Editing a minibinder against a sugar diacid regulator

The target was a sugar diacid regulator from Pseudomonadota, possibly a single domain of the full protein. Its binding site comprised an exposed β-strand with the helices and loops beside it. The binder was a minibinder of 93 residues. All structures and changes in binding described here came from computation rather than experiment.

Target sequence: MRINESSRLRVRIALGNYFIGPGSLVRSYRTARTTMAVGKQRMPGSWAYYYQDLMLPVLLGSLRSGWQADELARPLERLKAMDGNGLLLRTLNAWFLNNVQPTATAKALYIHRNTLEYRLNRISELTGLNLANFDARLLLYVGLQLDED

Starting binder sequence: MRRRRTASAFLLFRFSDGGVPVLAVEVEPDDEEDREDARPFLAFFEESPSLPRLESSDDPDVRRALELLAAAVRRLARQTGLRVEDVRFLRDN

Folding the sequences together gives this model.
């Protein structure tokens, strides 16, 4: 077989979590498998995935099917239904990426803070979640981590 | 119907404190007609249980995989302060 002419193989790696004690091999194995699946979905152009970089979506992976995932997705689905060009969804992602800091978020989106404030109020209205409330922000953020779109 | 075939393997790294992190390796051919290319690649890892054998292959796919594996091990060693003492290969059927 000719193996070294040019790359004909797509190679990906995923490093699982480090555990010590009984059951550590099985847990690290499961973590590596989940890290691979999450990494391929979220970063298909990358070749190496590390649990430490994908911790939250990997830990939440057990929720991806069932009524719990459906309930977590519901406010986001309401937002998406009224967000024709995805502007509000991109705003929401930028807001979390910038640690819910309005000034940094507005800079990242190249918009005025008043525009950001309007969009966040629309997001709050459409999701039914009060974005000043930490539990509401957490619910919405977890829903984003489970979003396979 | 079936467009491509993915082959998977797992490498177990034993660290100096007895921890056993697992690294998943997934290989898929770009061409469905070349389905056997992944098997010789994985066989290399079955025959080469030591990570320090990076210079032992002229196959660019193997070298790239070894470089990725070495980077992953270095990252974990840096985060934990530990050394890799052993590597074992497991095929995922």
């Amino acid at each position: 077989m000719r193996i070294n002419e040019s790359s004909r193989l797509r190679v990906r790696i995923a490093l699982g979590n480090y555990f010590i004690g009984p059951g550590s091999l099985v847990r690290s194995y499961r973590t590596a498998r989940t890290t691979m699946a999450v990494g391929k979905q979220r970063m298909p152009g990358s070749w190496a995935y590390y649990y430490q970089d994908l911790m939250l979506p990997v830990l939440l992976g057990s929720l991806r099917s069932g009524w719990q995932a459906d309930e977590l997705a519901r406010p986001l689905e309401r937002l998406k239904a009224m967000d024709g060009n995805g502007l509000l969804l991109r705003t929401l992602n930028a807001w979390f990426l910038n640690n819910v800091q309005p000034t940094a978020t507005a800079k990242a989106l190249y918009i005025h803070r008043n525009t950001l404030e309007y969009r966040l109020n629309r997001i709050s209205e459409l999701t039914g979640l009060n974005l000043a409330n930490f539990d509401a922000r957490l619910l919405l953020y977890v829903g984003l981590q489970l979003d396979e779109d | 119907m079936r467009r491509r075939r993915t082959a998977s393997a797992f490498l177990l790294f034993r660290f100096s404190d007895g921890g056993v992190p697992v690294l998943a390796v997934e290989v898929e051919p770009d061409d469905e007609e070349d389905r056997e290319d992944a098997r010789p690649f994985l066989a290399f890892f079955e025959e080469s249980p030591s990570l320090p054998r990076l210079e032992s292959s002229d196959d660019p796919d193997v070298r790239r995989a070894l470089e990725l594996l070495a980077a992953a091990v270095r990252r974990l060693a840096r985060q934990t302060g530990l050394r890799v003492e052993d590597v074992r290969f497991l095929r995922d059927n």

In the starting model, the binder's second strand paired through backbone hydrogen bonds with the target strand running from L9 to L15. The binder's first strand faced target L25, Y29 and R33, while its third helix lay over target V11, I13, L15 and Y50. Each mutant was made from the best design so far, called the current lead, and compared with it.

The first mutant introduced V25L into the binder's pairing strand, and the result was a predicted improvement in binding. Valine had only grazed target V11, R12, I13 and M36, and leucine did the same. Elsewhere, binder F41 lost its packing on target V11, and binder R64 lost hydrogen bonds to target S7 and L9. The larger side chain may have settled the strand differently, but the contacts did not explain the gain. V25L was carried forward.

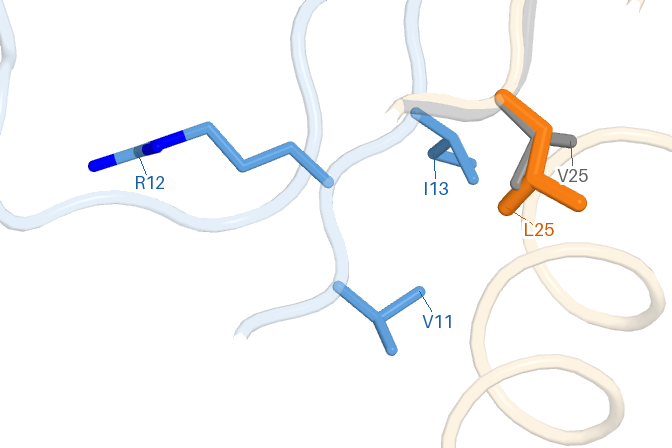
V25L beside target V11, R12 and I13, with the old side chain in gray, the new one in orange and the target's residues in blue. The close-ups each come from a single predicted structure, whose polar contacts are dashed; the text counts only contacts that most of the models share.

Versus the current lead, a mutant combining F15Y and D17E was predicted to bind worse. Tyrosine at position 15, in the first strand, packed on target Y18 as phenylalanine had. In the following loop, D17 had hydrogen-bonded to that same Y18, whereas the longer glutamate found no steady partner. The lost bond was a plausible cause, although neither edit was tested alone, and both were dropped.

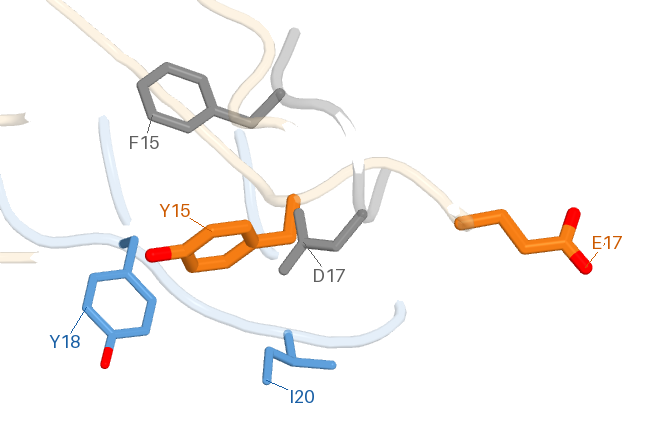
F15Y and D17E near target Y18 and I20.

Under L68N, in the binder's third helix, predicted binding was impaired. Leucine had packed on target V11, I13 and W47, a hydrophobic patch, while asparagine only brushed I13 and W47. A short, polar amide probably covered this surface poorly, and leucine was retained.

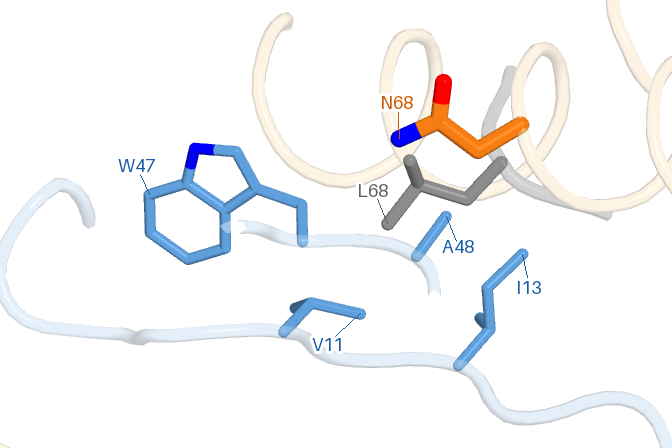
L68N opposite target V11, I13, W47 and A48.

Computed binding by the D34H mutant surpassed that of the current lead. In the loop after the pairing strand, aspartate had formed a salt bridge with target R8, and histidine packed against that arginine instead. Binder D37 also gained packing on target L9, while binder V27 lost it on target V11. An imidazole ring can lie against an arginine side chain, which may have been worth more than an ion pair weakened by surrounding water. D34H joined V25L in the lead.

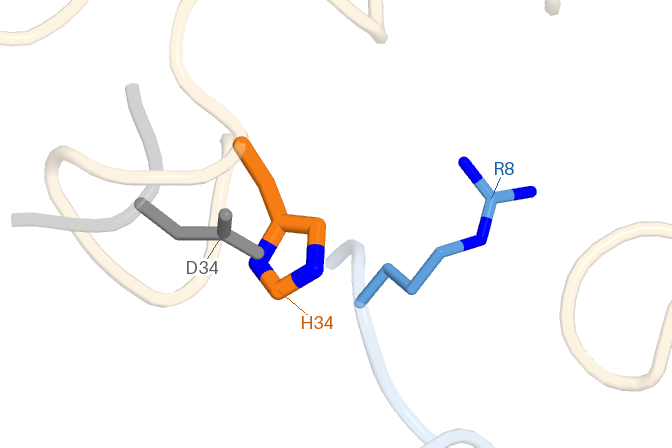
D34H next to target R8.

The next mutant, F10K, marked a large predicted regression from the current lead. Phenylalanine in the binder's first strand had packed on target Y29 and R33. With lysine, the complex could not be modelled reliably, so no new contacts could be read. The edit presumably cost a flat surface suited to both tyrosine and arginine, while bringing a positive charge close to R33. It was discarded.

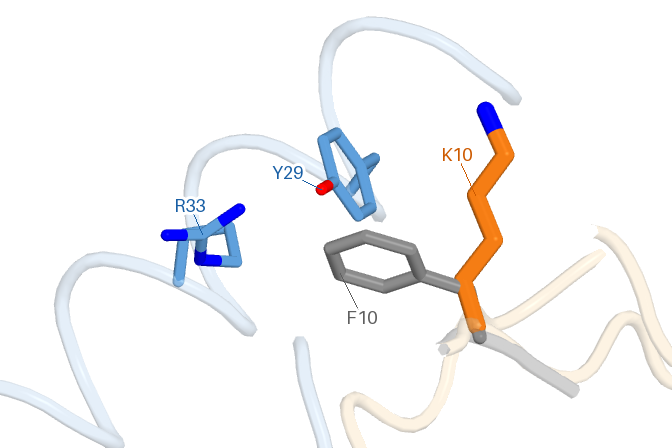
F10K with target Y29 and R33.

L68Q was predicted to disfavor complex formation. Glutamine kept leucine's packing on target W47 but lost that on V11 and I13. Binder V27 and A65 picked up contact with target V11, and binder L82 with target Y18, evidently without making up the difference. As with asparagine, poorer coverage of the target strand was the likely cost, and the lead stayed as it was.

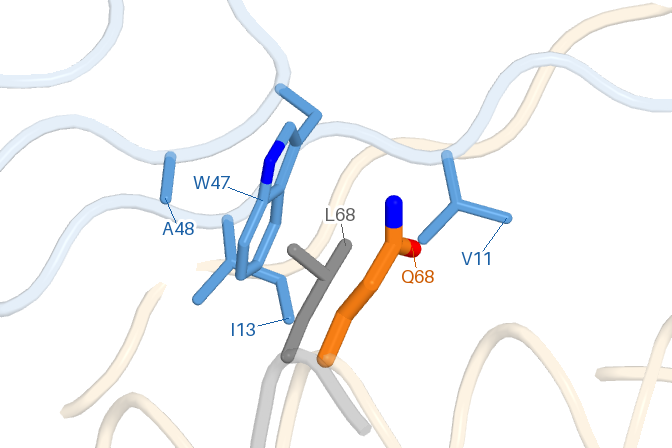
L68Q facing target V11, I13, W47 and A48.

Introducing F10R together with L68T brought a steep decline in predicted binding. The mutant gave up both the phenylalanine on target Y29 and R33 and the leucine on target V11, I13 and W47, and it yielded no trustworthy model of the complex. The outcome echoed F10K, and a short, polar threonine might also have covered its patch poorly, but the two effects could not be separated. Neither edit was kept.

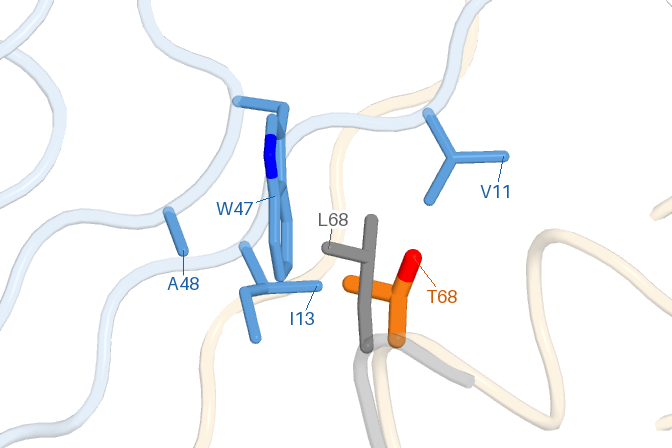
L68T, one of the mutant's two edits, with target V11, I13, W47 and A48.

Against the current lead, the mutant carrying P21A and E28T was expected to bind better. The edits lay near opposite ends of the pairing strand. Proline had packed on target Y18, whereas alanine touched G16, N17, Y18 and S28 only lightly. Threonine kept the backbone hydrogen bond to target R10 but gave up glutamate's salt bridges with R10 and R12. Binder V20 gained a backbone hydrogen bond with target F19, and binder D17 gained packing on target Y18 and I20, while binder A24 and D37 lost packing on target A32 and L9, respectively.

Removing proline may have freed the backbone to extend the pairing, and threonine is well suited to β-strands, but neither edit could be credited alone. Both entered the lead.

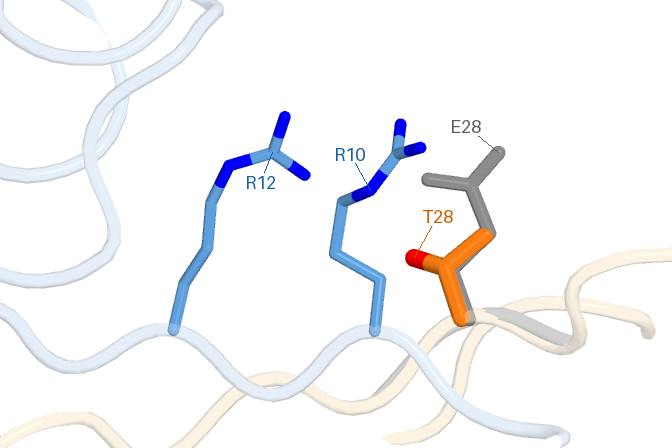
E28T, one of the mutant's two edits, beside target R10 and R12.

With L68R, predicted binding was preserved. Arginine kept leucine's packing on target I13 and W47 and traded packing on V11 for a hydrogen bond to its backbone. Binder R64 also hydrogen-bonded to target S7. The long aliphatic stem apparently stood in for leucine as the two amides had not, suggesting that this position needed coverage of the patch more than a wholly nonpolar side chain. With no gain, the lead kept L68.

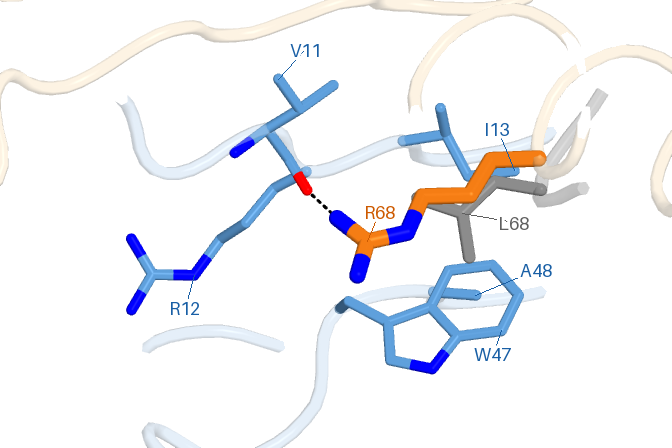
L68R among target V11, R12, I13, W47 and A48.

Modelled binding by the L90D mutant resembled that of the current lead. Leucine, in a loop near the binder's C-terminus, had packed on target L25, and aspartate made no lasting contact. Binder A24 regained its packing on target A32. The lost contact was probably peripheral, perhaps because binder L12 also covered target L25. The edit was not adopted.

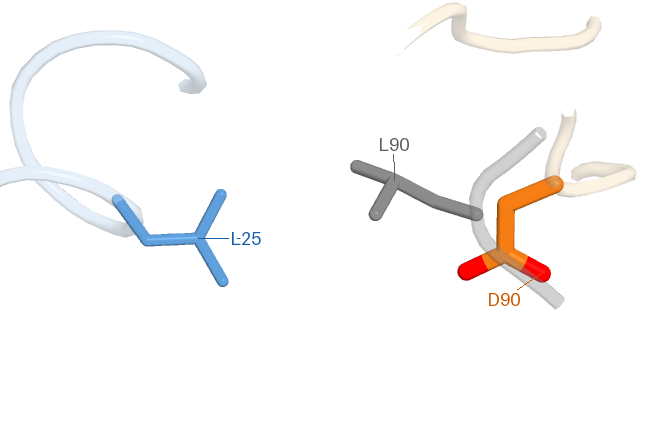
L90D near target L25.

D37S, in the binder's first helix, registered no predicted change from the current lead. Aspartate had by then only a glancing contact with target L9, and so did serine. The negative charge seemed to contribute little there, and the lead was unchanged.

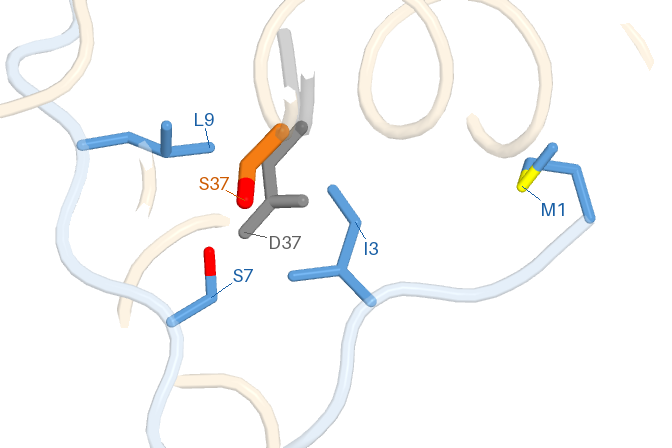
D37S with target M1, I3, S7 and L9.

R64N was predicted to leave complex formation essentially unaffected. Arginine in the third helix had packed on target W47, whereas asparagine packed on target I3, and binder D30 lost its packing on target L9. One outlying contact may simply have replaced another. The lead retained R64.

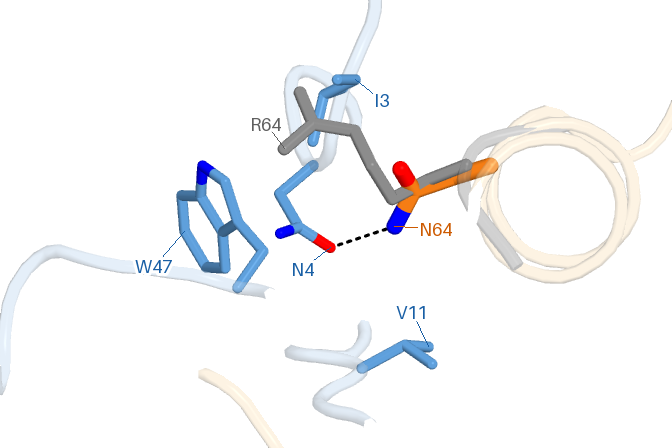
R64N near target I3, N4, V11 and W47.

Introducing A21S with D37A produced no appreciable shift in computed binding. Serine turned alanine's light contacts into a hydrogen bond with the backbone of target G16, while alanine at position 37 merely grazed target R8 and L9. Binder D30 gained a hydrogen bond to the backbone of target L9. The new bonds may have done little more than replace bonds to water, and neither edit was carried forward.

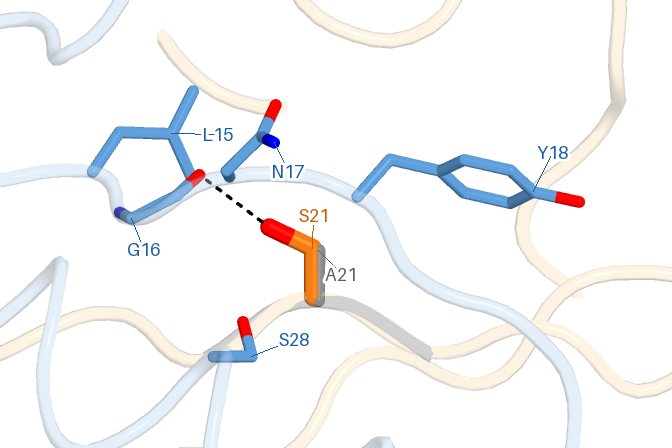
A21S, one of the mutant's two edits, beside target L15, G16, N17, Y18 and S28.

Compared with the current lead, R75A was predicted to bind about equally well. Arginine in the third helix had packed on target L15 and Y50 and formed a salt bridge with D53, while alanine scarcely reached L15 and Y50. The contacts alone did not explain why so much could be lost at so little cost, though immobilizing a flexible, charged side chain can offset its benefits. R75 stayed.

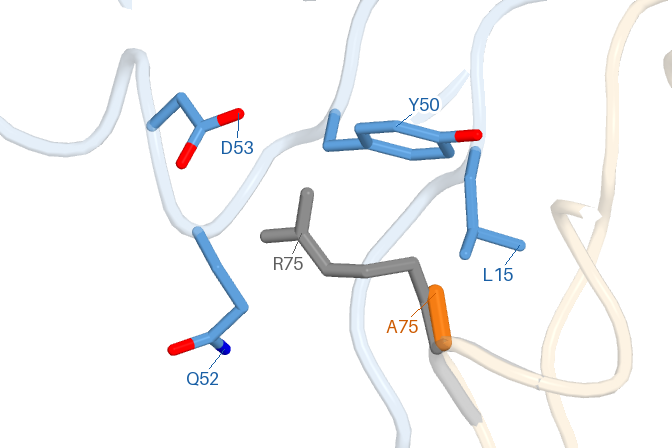
R75A opposite target L15, Y50, Q52 and D53.

Under V20T and A72F together, predicted binding was severely impaired. Threonine kept valine's backbone hydrogen bond with target F19 but lost its packing on S24. In the third helix, alanine had sat lightly against target I13, L15 and Y50, and phenylalanine packed on all of these as well as A14 and A48. Binder A24 regained packing on target A32, but at the far end of the interface binder D30, H34 and D61 lost contacts with target R8 or L9. The bulky ring may have wedged the partners out of alignment, although a cost from V20T could not be excluded. Both edits were dropped.

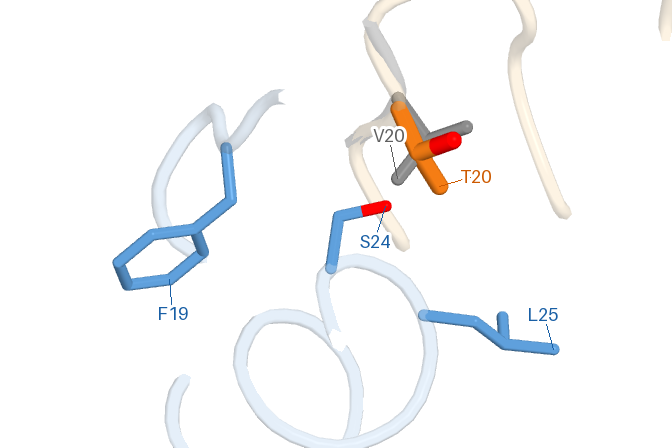
V20T, one of the mutant's two edits, with target F19, S24 and L25.

The best design overall carried P21A, V25L, E28T and D34H, and it was predicted to bind far better than the starting binder, with a confidently modelled interface.

Final binder sequence: MRRRRTASAFLLFRFSDGGVAVLALEVTPDDEEHREDARPFLAFFEESPSLPRLESSDDPDVRRALELLAAAVRRLARQTGLRVEDVRFLRDN

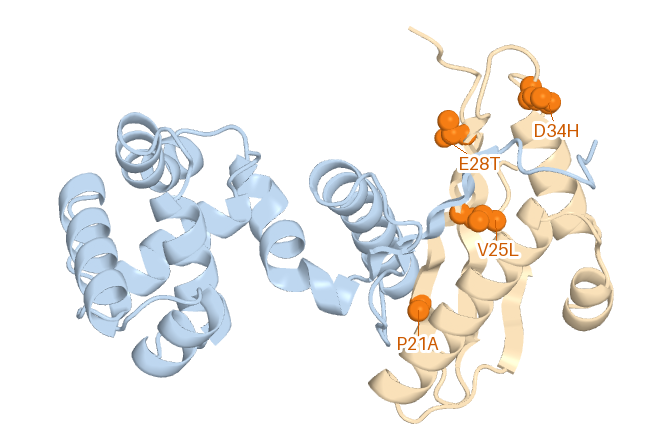
The final complex, with the target in pale blue, the binder in pale orange and the side chains that differ from the start as orange spheres.

Taken together, the predictions favored a binder whose strand paired with the target backbone from R8 to F19, through binder positions 20 to 30. The clearest side-chain needs were at binder position 10, where an aromatic ring lay on target Y29 and R33, and position 68, where leucine or a long arginine covered target I13 and W47. Leucine was preferred to valine at 25, and histidine to aspartate at 34, against target R8. Alanine at 21 with threonine at 28 was favored as a pair, as was keeping F15 and D17 beside target Y18.

The predictions argued against a positive charge at binder position 10, an amide at 68, and the combination of a bulky ring at 72 with threonine at 20. Positions 37, 64, 75 and 90 tolerated the replacements tried. The salt bridges to target R8, R10, R12 and D53 all appeared dispensable, so the models favored backbone pairing and well-fitted packing over the pursuit of ion pairs.